Interviewer: The target is a DUF4352 domain-containing protein from Bacillus, possibly a single domain of it: MFKVLDVAVYNRQEEPITLNSNNFKLIDGTGREYHISNESQLVLKAANTATFKFGVLNPNENSEGNIVFDIPKNTQGLTLKVSGDMLDKGIELKVE

The starting binder is a nanobody: QVQLVESGGGLVQAGGSLRLSCAASGITFSSYALGWYRQAPGKERELVAGINGSTSQPYYADSVKGRFTISRDNAKNTVYLQMNSLKPEDTAVYYCAAFKVGRTLDIYWGQGTQVTVSS

Folding the sequences together gives this model.
């Protein structure tokens, strides 16, 4: 199934950060990792939906929108991680 | 059971026209966004045109702008792709998709219809 998350990332660092789709991982209760679905990006673009905007995020700015993961039905224990060389401190992540 | 069935594909000479149709059963198109996609042999599937409800401007890929028109008829539960001024590079299998964004993304794909444009 395609799980939709409404995500906001706030840059509280003093320097710009760059957000790529590879920085986002969804992890289930068994430790299995899922990446953003490329199929979903093509679909969201067609719907003109508020898709999460990747790219450079300046200090004290936020980026928000929908990201989509392809996961098994009834998957439990889901945790979203945002990680990368410059992303482990000084950002805020909100998930709805 | 949800089914999307494309029709209207075929062989056409360059410069010609085709009209693709996609009829749905098991869902009501009026609550879904709709798209046409195509895939040529050895290439990845690409978005051709999209339409979200009756109030949104349709989306078109640059390669088809001015030549292709997407439309929907909610009473017939059908989406169309009018393809004019066809070129050999438009040759592909064309797929319709219906999708809805909520807490999950619901995506339904058709089986595809072949369009072949000869020079």
């Amino acid at each position: 199934m395609f799980k939709v998350l409404d995500v906001a990332v706030y840059n509280r660092q003093e320097e710009p950060i760059t957000l790529n789709s590879n920085n986002f991982k969804l992890i289930d209760g068994t430790g299995r990792e899922y990446h953003i679905s490329n199929e979903s990006q093509l679909v969201l673009k067609a719907a003109n939906t508020a898709t999460f905007k990747f790219g450079v995020l300046n200090p004290n700015e936020n980026s928000e929108g929908n990201i989509v993961f392809d996961i098994p039905k009834n998957t439990q224990g889901l945790t979203l991680k945002v990680s990368g060389d410059m992303l482990d401190k000084g950002i805020e992540l909100k998930v709805e | 059971q949800v089914q999307l069935v494309e029709s209207g594909g075929g062989l056409v000479q360059a410069g010609g026209s085709l009209r693709l149709s996609c009829a749905a059963s098991g869902i009501t198109f009026s609550s879904y966004a709709l798209g046409w996609y195509r895939q040529a042999p050895g290439k990845e599937r690409e978005l051709v045109a999209g339409i979200n409800g009756s109030t949104s401007q349709p989306y078109y890929a640059d390669s088809v702008k001015g030549r292709f028109t997407i439309s929907r008829d909610n009473a017939k539960n059908t989406v169309y792709l009018q393809m004019n001024s066809l070129k050999p590079e438009d040759t592909a299998v064309y797929y319709c998709a219906a999708f809805k964004v909520g807490r999950t993304l619901d995506i339904y794909w058709g089986q595809g219809t072949q369009v072949t444009v000869s020079s």

With both chains numbered sequentially, where do they meet?

Designer: The nanobody covers the target's helical stretch from Glu39 to Ala47, while its CDR3 loop runs alongside the target's Met1 to Val4 strand. All structures and binding effects here are computed, not measured.

Interviewer: Binder Gln57 in CDR2 has no steady target contact. What does Gln57Asn do?

Designer: Predicted affinity is essentially unchanged, so the starting design remains the reference, the best so far on which each mutation is made. Asn57 only grazes target Asn48, probably too lightly to matter.

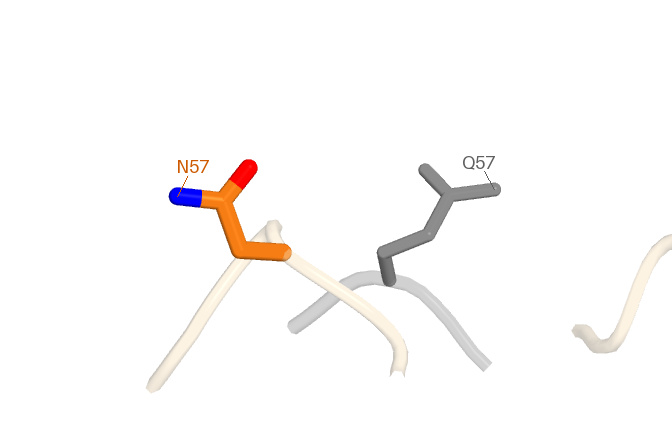
Gln57Asn, with no target residue close enough to draw; close-ups show old side chains gray, new ones orange and target residues blue. The close-ups each come from a single predicted structure, whose polar contacts are dashed; a bond that most other predictions lack is treated as absent in the text.

Interviewer: Binder Ile51 brushes target Ala46. In CDR3, Leu105 forms a backbone hydrogen bond with target Phe2 and packs against Phe2, Ser40, Val43 and Val68. What about Ile51Val + Leu105Thr?

Designer: The calculation disfavors it and finds no reliable binding pose. Shorter, more polar threonine may cover that largely hydrophobic patch poorly, though either mutation could be responsible.

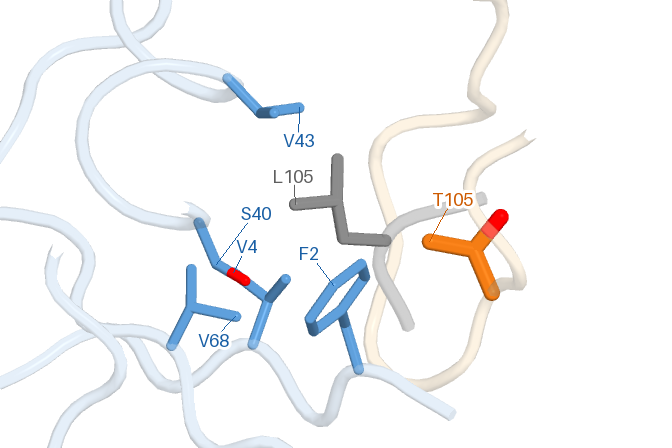
Leu105Thr with target Phe2, Val4, Ser40, Val43 and Val68.

Interviewer: Ala33Ser + Leu105Glu changes that leucine and a CDR1 alanine resting on target Ala47. How does it fare?

Designer: It is expected to reduce affinity sharply. No convincing complex emerges, plausibly because burying glutamate's charge among nonpolar groups is costly. Serine's share is unknown.

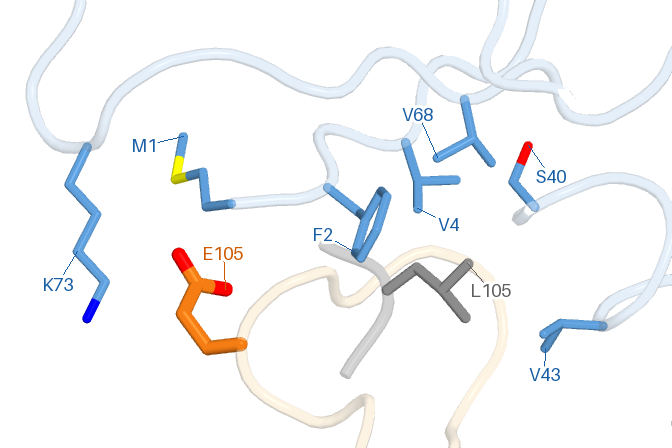
Leu105Glu laid onto the reference pose, near target Phe2, Val43 and Val68.

Interviewer: In CDR3, Phe99 lies against target Val43, Ala46 and Ala47, and Arg103 pairs backbones with target Val4. And Phe99Trp + Arg103Lys?

Designer: The calculation rates it about level, so the reference stays. Lys103 keeps the backbone bond, while Trp99 retains only target Val43. Binder Leu47 trades target Ala46 for Leu42, and binder Ile107 loses target Val43. The interface apparently tolerates these conservative replacements.

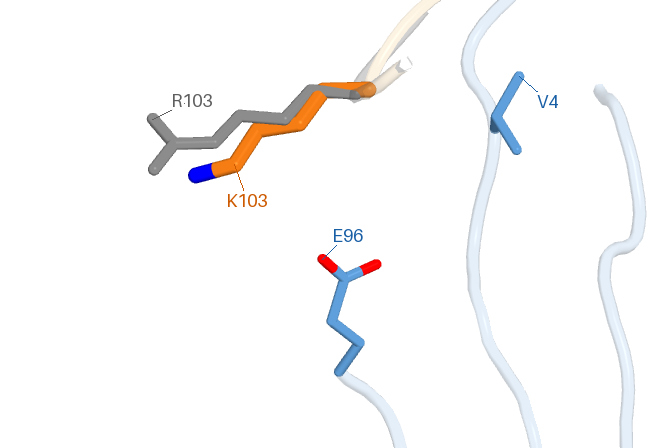
Arg103Lys with target Val4 and Glu96.

Interviewer: What about Ala33Gly, removing the methyl group that meets target Ala47?

Designer: This design is favored by the calculation and becomes the reference. Gly33 has no steady contact, but in the binder's framework Tyr37 gains packing against target Val43 and Arg45 forms a salt bridge with target Glu39. Removing bulk may let the helix settle against the framework.

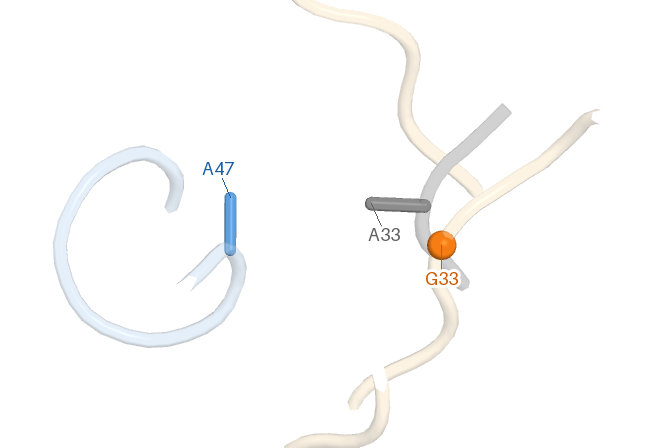
Ala33Gly beside target Ala47.

Interviewer: Binder Thr104 skims target Met1, Phe2 and Val4, while Leu105 still bonds to target Phe2 and contacts Ser40, Val43 and Val68. What follows from Thr104Asp + Leu105Arg?

Designer: The pair is expected to reduce affinity greatly, and the pose becomes uncertain. Arginine probably suits leucine's nonpolar surroundings badly, although aspartate may contribute.

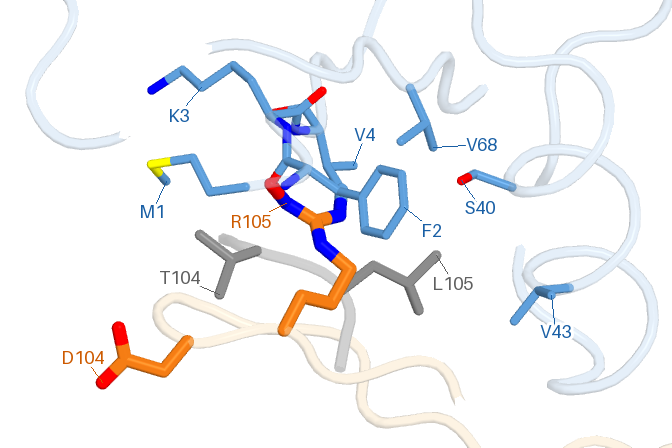
Thr104Asp + Leu105Arg with target Met1, Phe2, Val4, Val43 and Val68.

Interviewer: Phe99Lys + Gly102Pro replaces the ring on the target helix and a glycine grazing target Val4. What happens?

Designer: It is strongly disfavored by the calculation, with no dependable pose. Lysine puts charge where an aromatic ring lay, and proline restricts the backbone, so either might disrupt CDR3's fit.

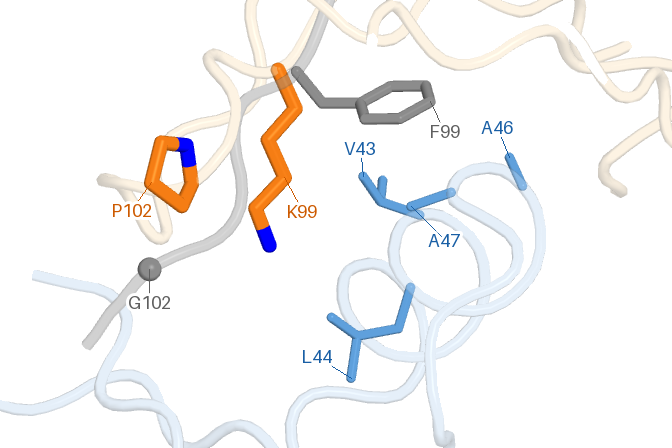
Phe99Lys + Gly102Pro laid onto the reference pose, with target Val43, Leu44, Ala46 and Ala47.

Interviewer: Binder Asn52 touches target Ala47 and hydrogen-bonds to its backbone, while binder Thr104 lightly meets the target strand. How about Asn52Leu + Thr104Leu?

Designer: Expected affinity is much reduced, and the binder cannot be placed reliably. Leucine's side chain cannot supply asparagine's hydrogen bond, which is one possible cause, but the mutations are not separated.

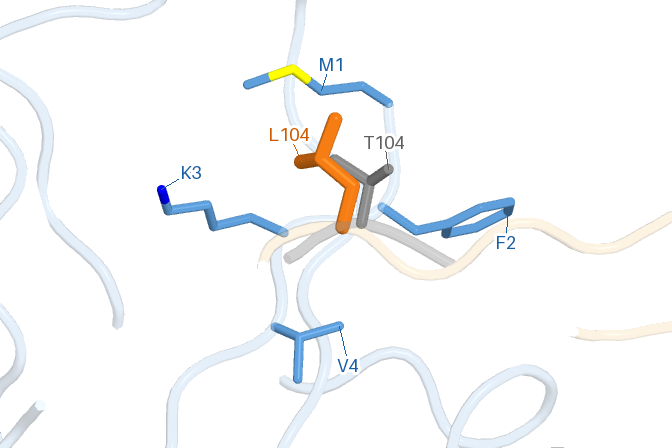
Thr104Leu with target Met1, Phe2, Lys3 and Val4.

Interviewer: Binder Tyr59 leans on target Lys45. What of Tyr59Asn + Leu105Arg, which also changes the leucine beside target Val43 and Val68?

Designer: The calculation heavily disfavors it and gives no trustworthy contacts. Both designs containing Arg105 fare badly, which casts suspicion on that mutation without isolating it.

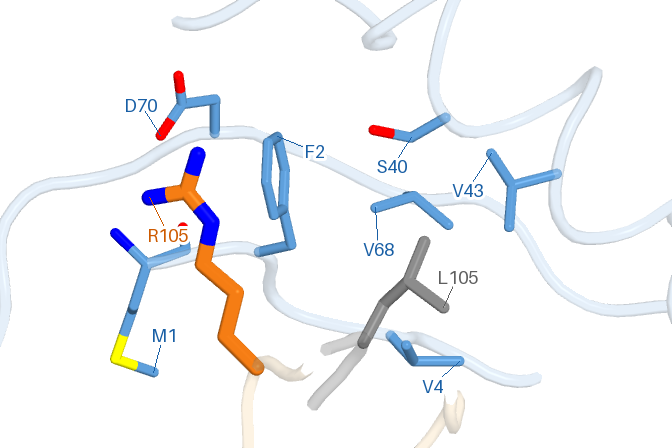
Leu105Arg laid onto the reference pose, near target Phe2, Ser40, Val43 and Val68.

Interviewer: And Arg103Ser alone, at the backbone pairing with target Val4?

Designer: Predicted affinity hardly moves, and the reference stands. Ser103 preserves the bond, though binder Asn52 stops packing against target Ala47. The long, charged side chain seems dispensable.

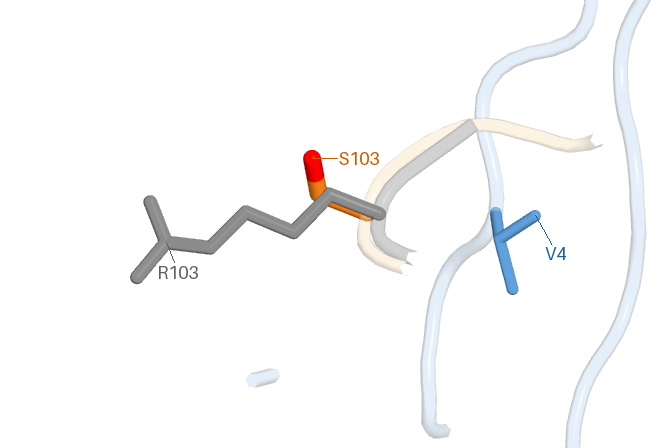
Arg103Ser beside target Val4.

Interviewer: Arg103Gly + Leu105Ser alters both residues that pair with target Val4 and Phe2. What is predicted?

Designer: It is expected to reduce affinity substantially, leaving no clear pose. Glycine may loosen the loop, while small, polar serine may leave the hydrophobic patch uncovered.

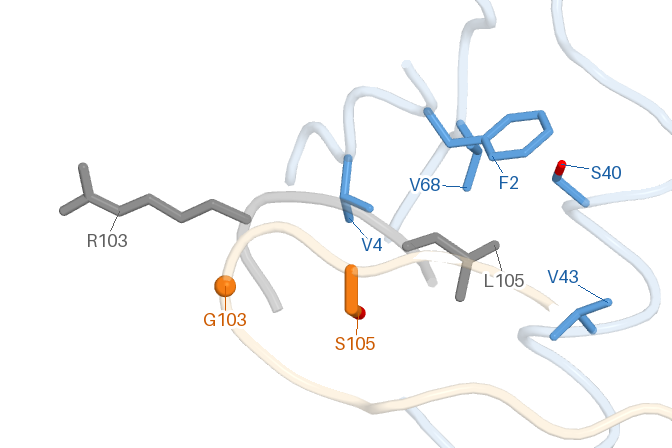
Arg103Gly + Leu105Ser laid onto the reference pose, with target Phe2, Val4, Val43 and Val68.

Interviewer: Binder Ile107 contacts target Phe2 and Val43, and binder Asn52 bonds to target Ala47. What does Asn52Asp + Ile107Asp give?

Designer: A design strongly disfavored by the calculation, whose contacts cannot be assigned. Both aspartates would face mostly nonpolar surface, probably shedding water without finding a compensating charge.

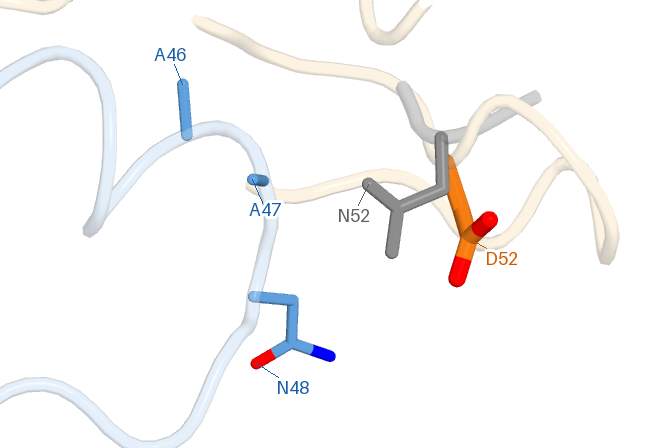
Asn52Asp laid onto the reference pose, with target Ala46, Ala47 and Asn48.

Interviewer: Tyr59Val + Phe99Tyr changes two rings, the first on target Lys45, the second on target Val43, Ala46 and Ala47. How does it compare?

Designer: It is expected to enhance affinity, and both mutations join Gly33 in the reference. Val59 meets target Asn48. Tyr99 keeps the ring's contacts and adds a hydrogen bond to the backbone of target Ala46, a plausible benefit, though valine may share the credit.

Elsewhere, binder Tyr37 bonds to target Val43's backbone, binder Thr104 packs against target Met1, and binder Arg45 exchanges its salt bridge for contact with target Leu42. Binder Leu105 loses target Val43.

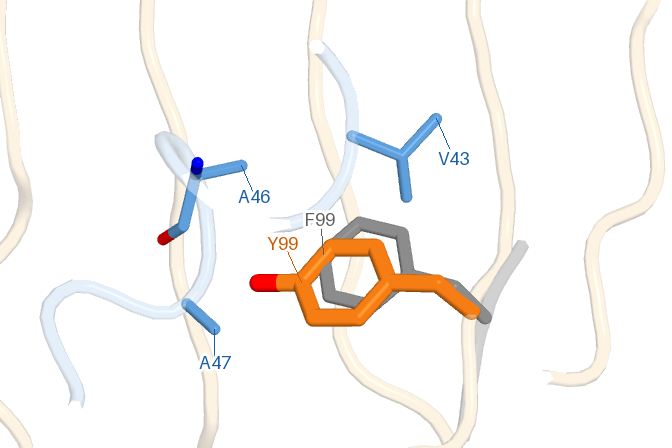
Phe99Tyr with target Val43, Ala46 and Ala47.

Interviewer: Binder Gly50 just reaches target Ala46, and binder Asn52 still bonds to target Ala47. What about Gly50Asn + Asn52Leu?

Designer: The calculation disfavors it by a wide margin. Asn50 packs against target Ala46 and bonds to its backbone, and binder Arg45 regains its salt bridge. But Leu52 scarcely reaches target Ala47, binder Tyr37 loses its bond to target Val43, and binder Leu47 and Val59 lose target Lys45 and Asn48, respectively. Added bulk may displace the helix, costing more than the new bonds supply.

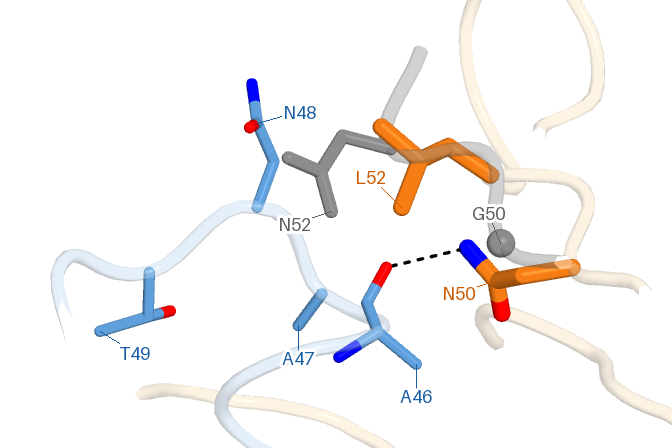
Gly50Asn + Asn52Leu with target Ala46, Ala47, Asn48 and Thr49.

Interviewer: And Tyr99Glu, replacing the ring that covers the helix and bonds to target Ala46?

Designer: That mutation alone is expected to reduce affinity severely, and no credible pose remains. Since phenylalanine, tryptophan and tyrosine are accommodated, while designs with lysine or glutamate suffer, this surface probably prefers an uncharged aromatic partner.

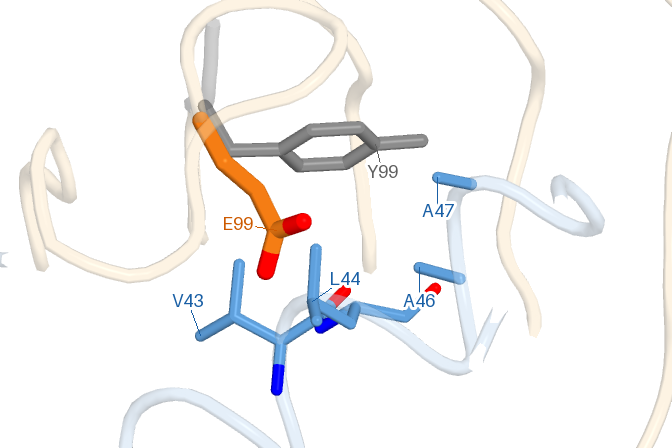
Tyr99Glu laid onto the reference pose, with target Val43, Leu44, Ala46 and Ala47.

Interviewer: Binder Val101 rests against target Leu44, and binder Arg103 pairs with target Val4. What comes of Val101Ile + Arg103Ser?

Designer: The calculation favors it, making it the reference. Both contacts persist, although binder Asn52 and Tyr99 lose their hydrogen bonds to target Ala47 and Ala46, respectively. The contacts do not explain the gain. Larger isoleucine may fill space better, given that Arg103Ser alone was neutral, but that was in an earlier reference.

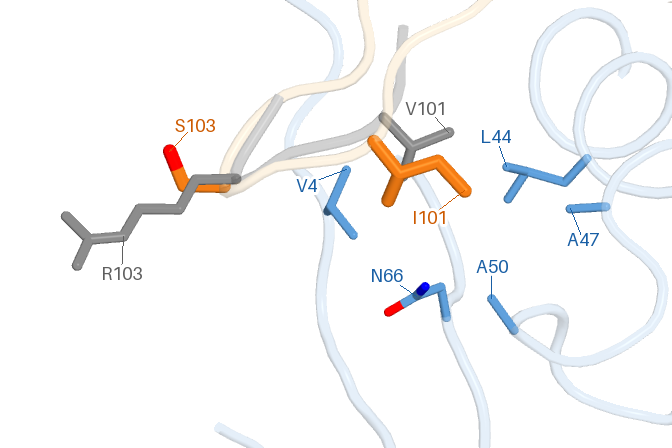
Val101Ile + Arg103Ser with target Val4, Leu44, Ala47, Ala50 and Asn66.

Interviewer: Which design is best overall?

Designer: Ala33Gly + Tyr59Val + Phe99Tyr + Val101Ile + Arg103Ser is strongly favored over the start by the calculation, with moderate confidence in its predicted interface. Its sequence is: QVQLVESGGGLVQAGGSLRLSCAASGITFSSYGLGWYRQAPGKERELVAGINGSTSQPVYADSVKGRFTISRDNAKNTVYLQMNSLKPEDTAVYYCAAYKIGSTLDIYWGQGTQVTVSS

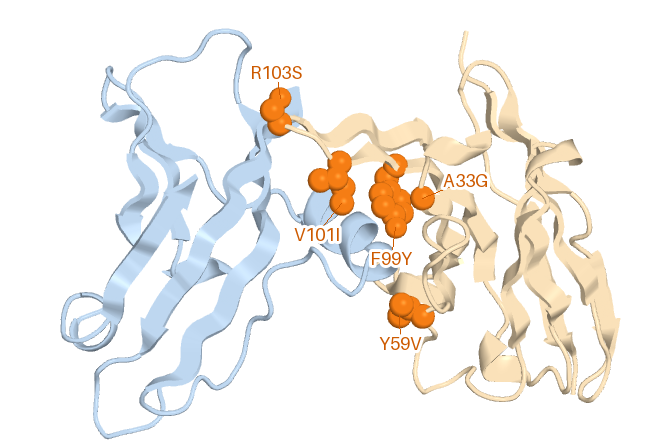
The final complex, with the target pale blue, the binder pale orange and side chains that differ from the start as orange spheres.

Interviewer: What does this target want from a binder?

Designer: The predictions favor a CDR3 that pairs with the target strand and covers the helix with hydrophobic side chains. Binder positions 103 and 105 make backbone bonds to target Val4 and Phe2. Position 103 accepts arginine, lysine or serine, whereas 105 appears to want leucine, finally against target Ser40, Leu44 and Val68, although it is never mutated alone. Position 99 suits an aromatic ring, with Tyr99 ending up bonded to target Ala47's backbone, and isoleucine suits 101 and 107.

The binder's framework residues Tyr37, Arg45, Leu47 and Trp109 complete the cover over the helix, with glycine favored at 33 and valine accommodated at 59. The predictions argue against charge at 99 and, less directly because the mutations come paired, against polar or charged residues at 105, aspartate at 107, proline at 102, enlarging Gly50 or replacing Asn52.